The target is the fluoroacetyl-CoA-specific thioesterase-like domain-containing protein from Corynebacterium, or possibly one domain of it.

Target sequence: MLTPNDTFTMDYTVAPGHTVGDILPEAAEFTALPDVFTTGCLLAIMEWACIRQLNPHLGEGQISLGVGMTMTHDAPCTTGARLVIECTPTQVTEKFVTWEVEVRAADTAVVMGRGTHTRAIVAREKFSAAVNRAAPELGGEQLRNP

Starting minibinder sequence: VSLEEVREALREAQRAKGRAQGAYAALSFHLQWEGFDEEVYEAYEKAEREFEEADRNFLRVLRRYL

The predicted pose of the binder on its target:
């Protein structure tokens, strides 16, 4: 089981494709904006760090699912910026984990964003089956990686 | 009361709020997809009480600073 208060650190460099001009190319409202690191990718790298820390502690046939996120996007940056993500488990149970997450510029320590993230721990097969049963009602496809 | 003491109390309240929000999200998820889970509910109750206490403490410290 994950140890509460044991901080995991991950490095990340803002990639071309992870800015507002590239993230949803079909969305003219996005492509018209100054091409800064998108809030959606800030959320994604915060989630990514939490997944990386948790995965080694999952049992056979278990996965985690993001069920909650709060965040603020506190400063802008652009392609090539080097960032550091720190995620700290603040509540650990057999059924879910909650983290505190902070993203900073590697060189200046300026905070890019802060928030919390929660992941539910579930049986992969049970969850995939439930998703596939529900998919037709939503007009969606069966899972590609069940 | 110093500004640093206010900031520390705020940080503690924010951490407790995050735990309570996370536990609520887990409870909500289980009710929708897995059914009621007593362990998740108890974690939520505990986190909610901790948040209420931390929030009350933060407001007390803030009022002393003002």
């Amino acid at each position: 089981m994950l140890t509460p208060n044991d901080t995991f650190t991950m490095d990340y460099t803002v990639a071309p494709g992870h800015t507002v001009g590239d993230i949803l190319p079909e969305a003219a409202e996005f492509t018209a904006l100054p091409d800064v690191f998108t809030t959606g990718c800030l959320l994604a790298i915060m989630e990514w760090a939490c997944i990386r820390q948790l995965n080694p502690h999952l049992g056979e046939g278990q996965i985690s699912l993001g069920v909650g996120m709060t965040m603020t996007h506190d400063a802008p940056c652009t392609t090539g910026a080097r960032l550091v993500i720190e995620c700290t488990p603040t509540q650990v149970t057999e059924k879910f984990v909650t983290w505190e997450v902070e993203v900073r510029a590697a060189d200046t320590a300026v905070v890019m964003g802060r928030g919390t993230h929660t992941r539910a721990i579930v049986a992969r097969e049970k969850f995939s089956a439930a998703v596939n049963r529900a998919a037709p009602e939503l007009g969606g496809e069966q899972l590609r990686n069940p | 009361v110093s500004l640093e003491e206010v900031r520390e109390a705020l940080r503690e309240a924010q951490r407790a709020k995050g735990r309570a929000q996370g536990a609520y999200a887990a409870l909500s998820f289980h009710l929708q997809w897995e059914g009621f889970d007593e362990e998740v509910y108890e974690a939520y109750e505990k986190a909610e009480r901790e948040f209420e206490e931390a929030d009350r403490n933060f407001l007390r410290v803030l009022r002393r600073y003002l």

Every structure described here, and every effect on binding, is a computed prediction rather than a measurement.

Problem: The baseline is the best binder so far, at first the starting design. How does its mutant p.Gly22Ala/p.Glu34Asp/p.Ala47Gly compare?

Solution: It ranks lower, and its placement on the target becomes uncertain. In the baseline's first helix, Gly22 grazes target Phe96, Thr98 and Thr118, while Glu34 forms a salt bridge with target Lys126. Ala47, in the second helix, brushes target Gln91. Alanine may crowd the interface, aspartate may fall short of the lysine, and glycine may loosen the helix, but these effects cannot be separated.

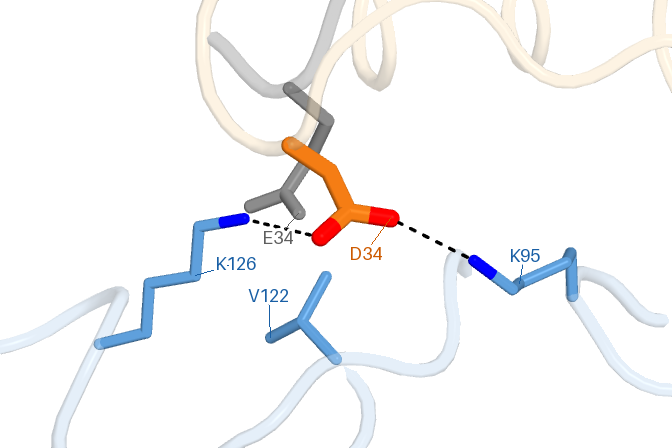
Binder p.Glu34Asp near target Lys95, Val122 and Lys126, with the old side chain gray, the new one orange and target residues blue. Here and below, any dashes link polar atoms that lie close in one sampled model; the discussion ignores those that don't recur across predictions.

Problem: What does p.Ala26Glu do in the binder's first helix?

Solution: The mutant ranks lower, with no reliable bound arrangement. Binder Ala26 rests against Phe96 on a target strand. Glutamate probably brings too much bulk and charge to a spot where a methyl group meets an aromatic ring.

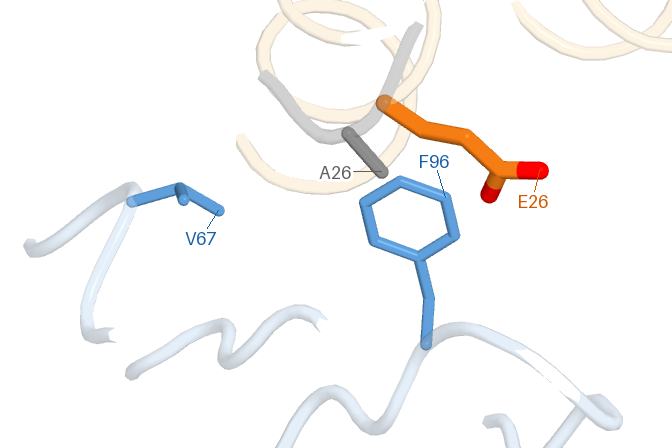
Binder p.Ala26Glu beside target Val67 and Phe96.

Problem: How does p.Gly22Asn/p.Trp33Phe/p.Glu52Lys fare?

Solution: It ranks below the baseline and cannot be placed with confidence. Asparagine adds a polar side chain where binder Gly22 skims the target, and phenylalanine shrinks the ring that binder Trp33 lays on target Ala130. Binder Glu52 has no lasting partner on the target, so the other replacements are likelier causes, though none is isolated.

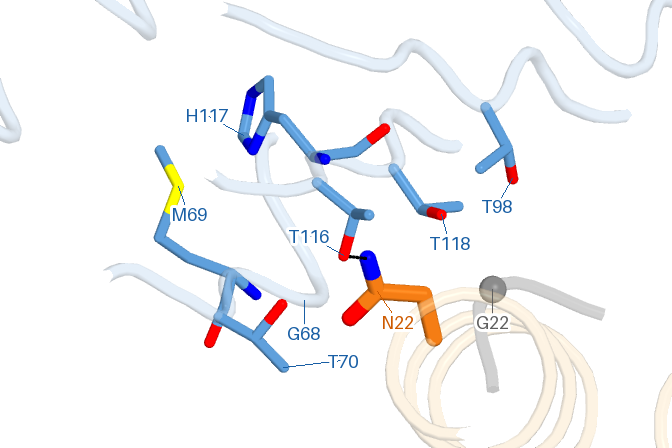
Binder p.Gly22Asn near target Gly68, Thr70, Thr98, Thr116 and Thr118.

Problem: What follows from p.Asp37Glu, in the loop between the binder's helices?

Solution: The rank is about level, and the baseline stays. Like the aspartate, the longer glutamate forms a salt bridge with target Lys95, and it also lies against that residue. Elsewhere, binder His30 gains a hydrogen bond to the same lysine's backbone, binder Glu34 meets target Val122, and binder Glu39 meets target Thr93. These additions bring no clear benefit, and either acid seems to serve.

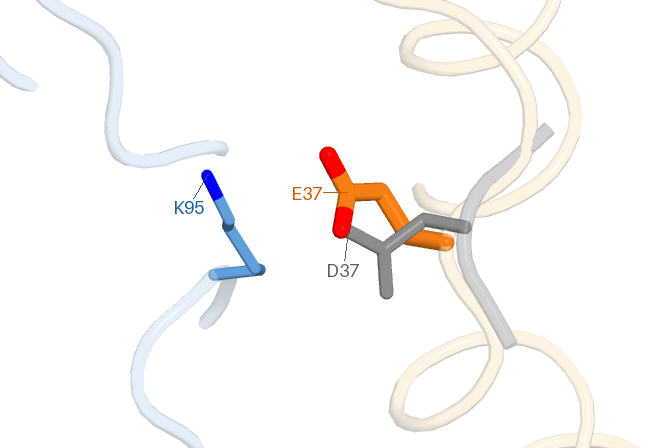
Binder p.Asp37Glu beside target Lys95.

Problem: Where does p.His30Phe/p.Tyr41Glu stand?

Solution: This mutant ranks higher and becomes the baseline. Binder His30 leans only on target Lys95, whereas Phe30 also covers target Ala120 and Val122, and binder Glu34 now touches that valine too. A nonpolar ring plausibly suits these small hydrophobic side chains better than histidine does. Binder position 41 holds no regular contact before or after, but the replacements arrive together, so their shares are unknown.

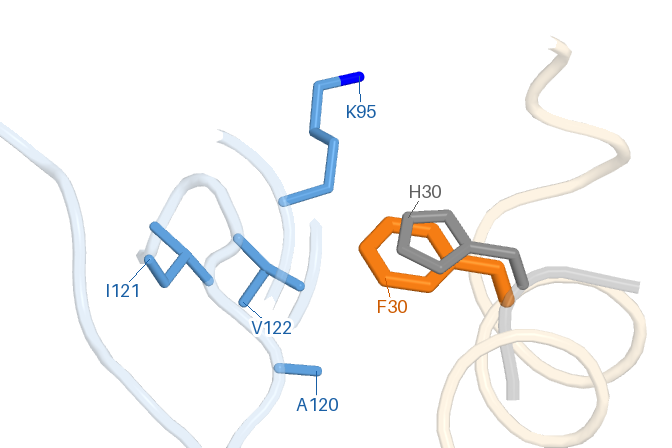
Binder p.His30Phe among target Lys95, Ala120, Ile121 and Val122.

Problem: What happens with p.Ala43Pro in the binder's second helix?

Solution: The mutant ranks much like the baseline and is not kept. Binder Pro43 retains the alanine's contact with target Phe96, adds target Thr93, and forms a hydrogen bond from its backbone to target Gln91. Meanwhile binder Glu34 loses both target Val122 and its salt bridge with target Lys126, so gains and losses may cancel.

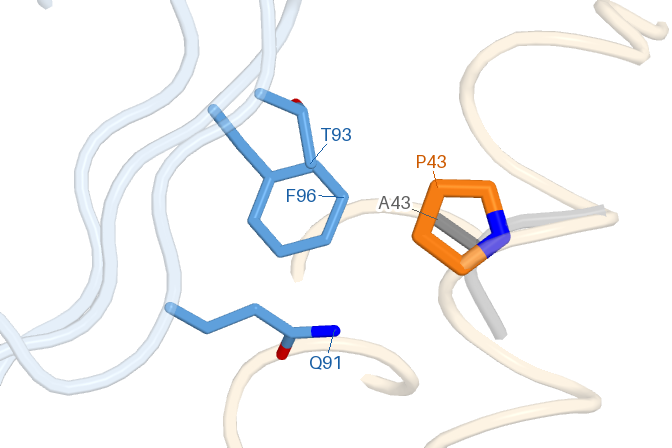
Binder p.Ala43Pro near target Gln91, Thr93 and Phe96.

Problem: How does p.Arg11Gln/p.Gln21Phe/p.Glu34Met compare?

Solution: It ranks higher, and all three replacements carry forward. Binder Gln21 only brushes target Thr70, but Phe21 lies across both that residue and Gly68, where the lack of a side chain may leave room for a flat ring. Binder Met34 gives up the salt bridge with target Lys126, yet keeps its backbone hydrogen bond to that residue, still lies against it and Val122, and reaches target Phe127. Binder Phe30 loses target Ala120, and binder position 11 engages nothing consistently. Broader nonpolar contact is a plausible reason, though no single replacement can be credited.

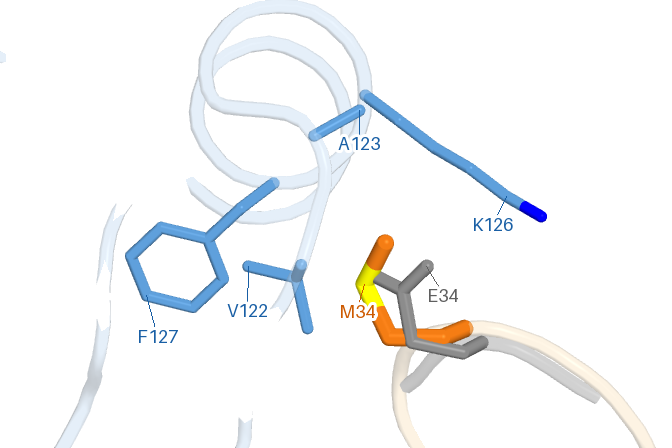
Binder p.Glu34Met beside target Val122, Ala123, Lys126 and Phe127.

Problem: Does p.Lys17Arg, in the binder's first helix, make a difference?

Solution: The rank hardly moves, so the lysine stays. Neither side chain keeps in touch with the target, and both carry a positive charge, which probably leaves the interface as it is.

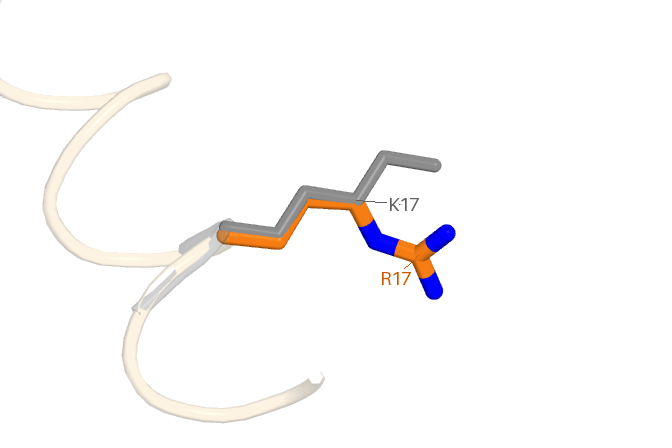
Binder p.Lys17Arg, with no target residue near enough to draw.

Problem: What is the effect of p.Phe21Ala/p.Glu39Leu?

Solution: The mutant ranks far lower, and its binding position is unresolved. Alanine removes the ring that binder Phe21 spreads over target Gly68 and Thr70. Binder Glu39, in the second helix, sits near the like charge of target Glu94, so leucine might relieve a repulsion, but any such relief is outweighed. The missing ring is a reasonable suspect, although the leucine may also contribute.

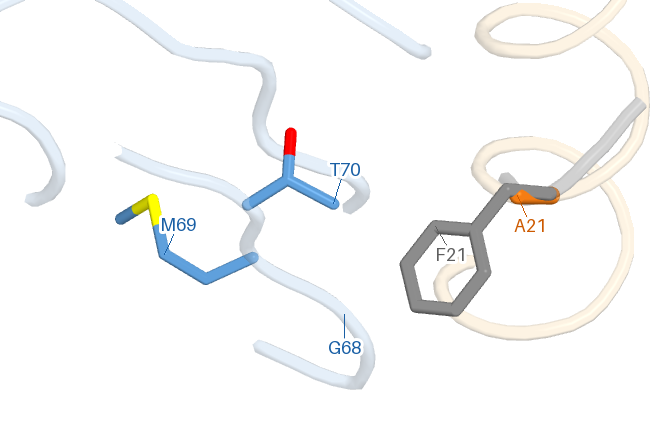
Binder p.Phe21Ala laid onto the baseline's pose, near target Gly68, Met69 and Thr70.

Problem: How does p.Gly22Asn/p.Ala47His turn out?

Solution: It falls far below the baseline in rank, with no dependable model of the complex. Both replacements enlarge small binder residues that only just reach the target, Gly22 at Phe96, Thr98 and Thr118, and Ala47 at Gln91. Such light contact may mean that the surfaces are already too close for a larger side chain. Either replacement could be responsible.

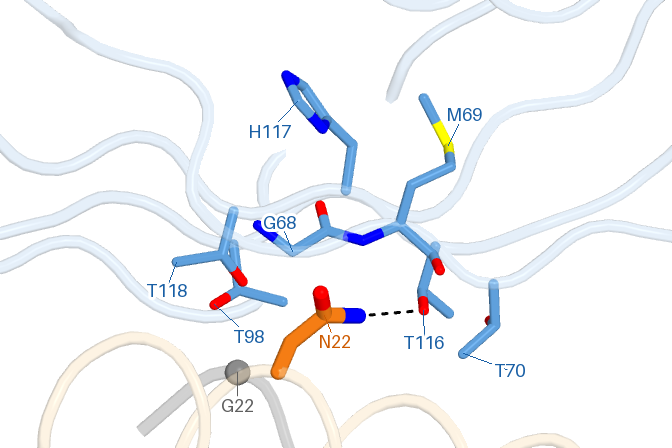
Binder p.Gly22Asn facing target Gly68, Met69, Thr70, Thr98, Thr116, His117 and Thr118.

Problem: What comes of p.Met34Leu, late in the binder's first helix?

Solution: Leucine ranks lower than methionine. It preserves the contacts with target Val122 and Lys126, including the backbone hydrogen bond, but misses target Phe127. Binder Phe30 also loses hold of target Val122. Both side chains are hydrophobic, so shape seems to matter: the long, unbranched methionine may reach where the shorter, branched leucine cannot.

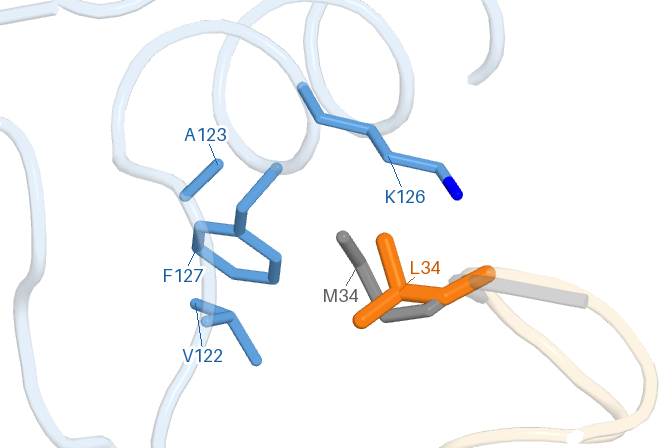
Binder p.Met34Leu beside target Val122, Ala123, Lys126 and Phe127.

Problem: How does the charge reversal p.Arg19Asp fare in the binder's first helix?

Solution: The mutant ranks higher and takes over as the baseline. Binder Arg19 rests on target Thr90 and Gln91, and Asp19 keeps both while adding a hydrogen bond to the threonine. One helical turn away, binder Arg15 gains a hydrogen bond to target Asn5 and a contact with target Thr90. A short carboxylate is a good acceptor for a threonine hydroxyl, and replacing the positive charge may also help the neighboring arginine settle.

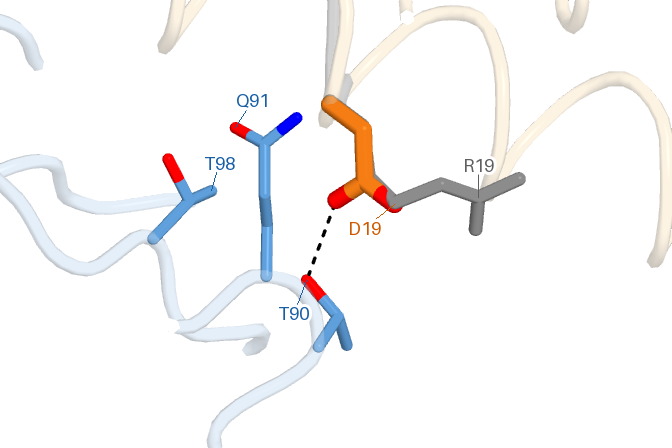
Binder p.Arg19Asp near target Thr90, Gln91 and Thr98.

Problem: What does p.Leu59Gln do in the binder's second helix?

Solution: It leaves the rank essentially unchanged and is not adopted. Neither leucine nor glutamine makes a persistent contact with the target, which probably explains why the change in polarity matters so little.

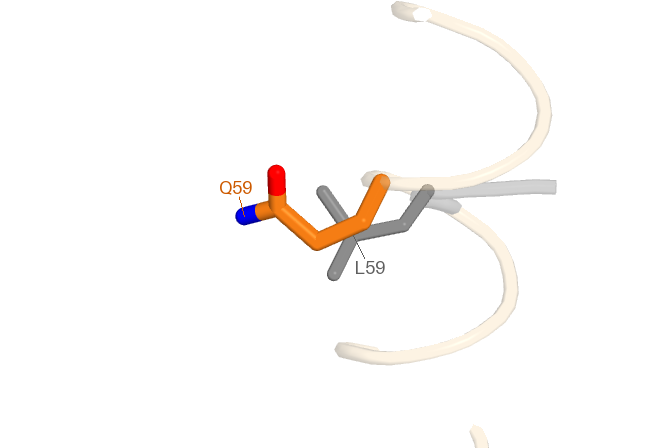
Binder p.Leu59Gln, with no target residue close enough to appear.

Problem: Where does p.Met34Arg land?

Solution: This mutant ranks far lower, and no trustworthy bound position emerges. Arginine is long and flexible, like methionine, but it brings a positive charge next to target Lys126 and the nonpolar Val122 and Phe127. Repulsion and the cost of burying that charge are likely reasons. The earlier glutamate, with the opposite charge, can pair with the lysine.

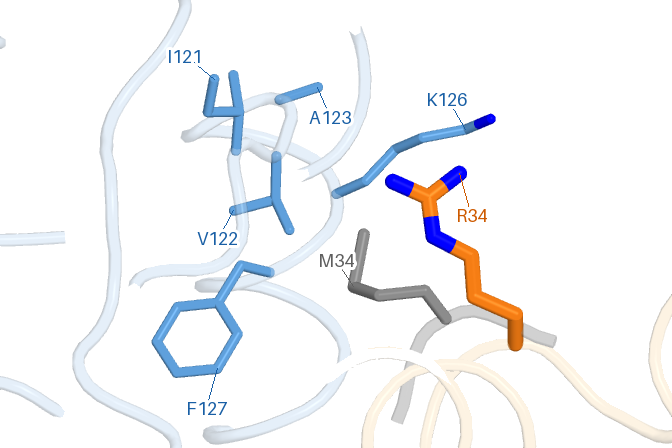
Binder p.Met34Arg near target Ile121, Val122, Ala123, Lys126 and Phe127.

Problem: What results from p.Ala25Lys/p.Phe29Val/p.Phe30His?

Solution: The rank is much lower, and the binder's placement is in doubt. In the baseline, Ala25 sits on target Val67, Phe29 spans target Leu65, Val67, Ala120 and Phe127, and Phe30 meets target Lys95 and Val122. The mutant puts a long, charged side chain on this largely hydrophobic surface, removes one ring and makes the other polar. Histidine is tolerated in the starting design, so it is unlikely to be the whole explanation.

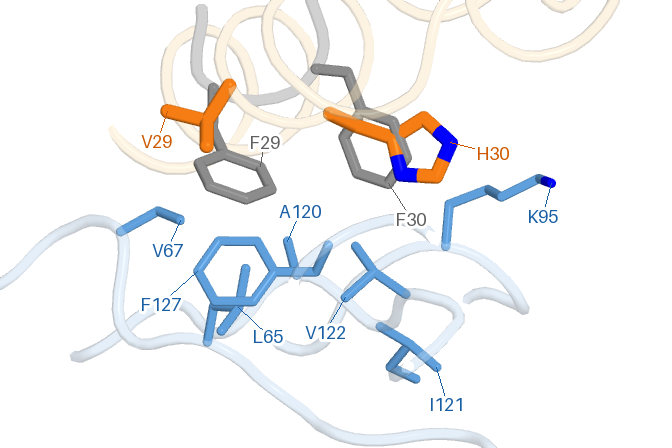
Binder p.Phe29Val/p.Phe30His among target Leu65, Val67, Lys95, Ala120, Val122 and Phe127.

Problem: How does p.Gly22Thr compare?

Solution: It ranks far lower, leaving the complex poorly defined. With only binder Gly22 changed, the effect belongs to this position. Threonine's branched side chain probably cannot fit where the helix passes target Phe96, Thr98 and Thr118. Crowding would also fit the earlier alanine and asparagine mutants, though those carry other replacements.

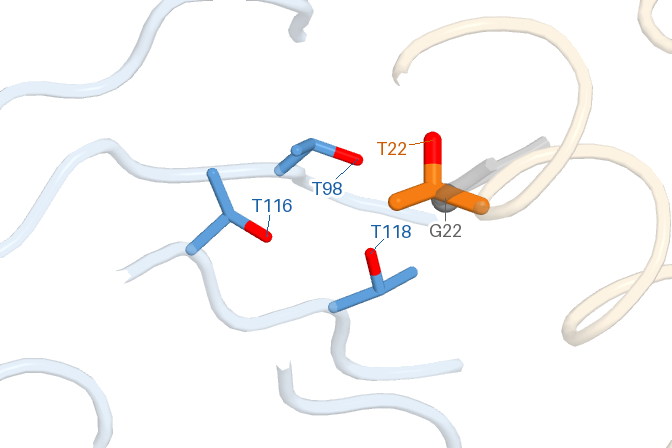
Binder p.Gly22Thr facing target Thr98, Thr116 and Thr118.

Problem: What happens with p.Arg15Tyr/p.Asp19Tyr/p.Phe30Gln?

Solution: The mutant ranks far beneath the baseline and finds no convincing position on the target. Tyrosine cannot reproduce the salt bridge from binder Arg15 to target Glu100, and may lose its hydrogen bond to target Asn5. The other tyrosine puts a bulky ring where binder Asp19 bonds to target Thr90, while glutamine removes the binder's ring from target Lys95 and Val122. Any or all of these could account for the drop.

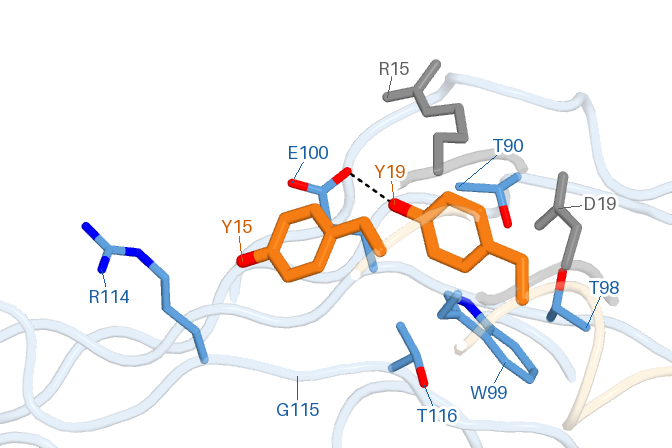
Binder p.Asp19Tyr/p.Arg15Tyr near target Thr90, Thr98, Glu100, Arg114 and Thr116.

Problem: What is the effect of p.Tyr24Lys in the binder's first helix?

Solution: It ranks higher and becomes the baseline. Neither side chain stays in contact with the target, so the contacts do not explain the gain. Lysine generally favors a helix more than tyrosine does, but a benefit from that is conjecture.

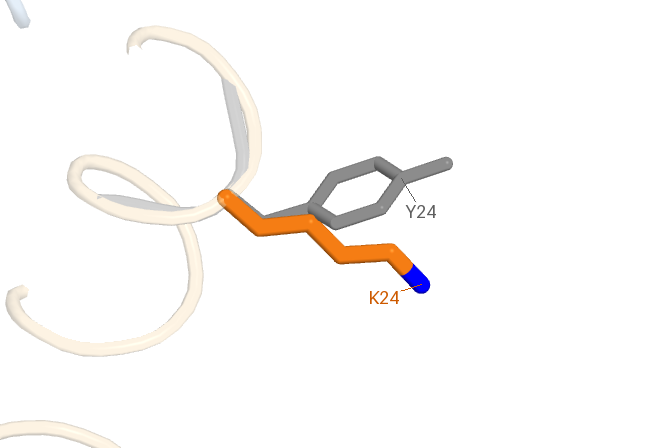
Binder p.Tyr24Lys, with no target residue within drawing range.

The best design overall carries p.Arg11Gln/p.Arg19Asp/p.Gln21Phe/p.Tyr24Lys/p.His30Phe/p.Glu34Met/p.Tyr41Glu. It ranks far higher than the starting design, and its interface is predicted with confidence.

Final sequence: VSLEEVREALQEAQRAKGDAFGAKAALSFFLQWMGFDEEVEEAYEKAEREFEEADRNFLRVLRRYL

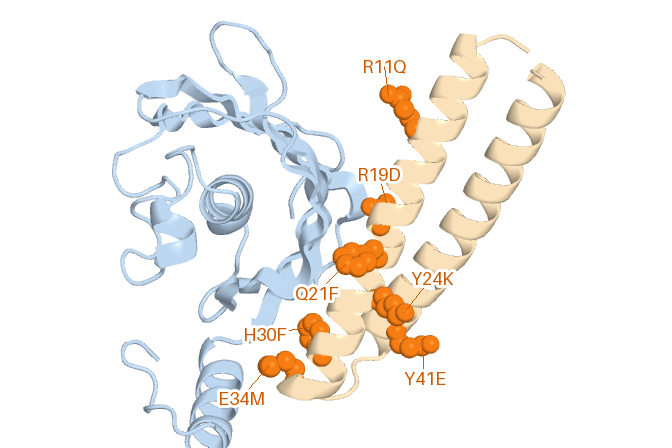
The whole final complex, with the target pale blue, the binder pale orange and side chains that differ from the start as orange spheres.

The predictions favor a binder whose first helix lies close along the target's strands, with small residues in the middle. Binder position 22 appears to need glycine, and alanines at 23, 25 and 26 rest on target Phe96 and Val67. From the second helix, Val40 and Ala43 also meet target Phe96, with proline tolerated at 43.

Around this close approach, the predictions favor large nonpolar side chains. Binder Phe21 covers target Gly68 and Thr70, Phe29 covers target Leu65, Val67, Ala120 and Phe127, Phe30 meets target Lys95 and Val122, and Trp33 meets target Ala130 and Ala134. These rings are changed only alongside other replacements, so their individual worth is uncertain. At binder position 34, methionine is preferred to leucine and strongly preferred to arginine.

Polar partners complete the modelled interface. Binder Arg15 pairs with target Glu100 and Asn5, and aspartate is favored over arginine at binder position 19, where it bonds to target Thr90. Binder Asp37 and Glu39 form salt bridges with target Lys95, and either acid serves at 37. The predictions argue against adding a side chain at binder position 22, placing a bulky acid at 26, putting a positive charge at 34 beside target Lys126, or stripping rings from the hydrophobic contact surface.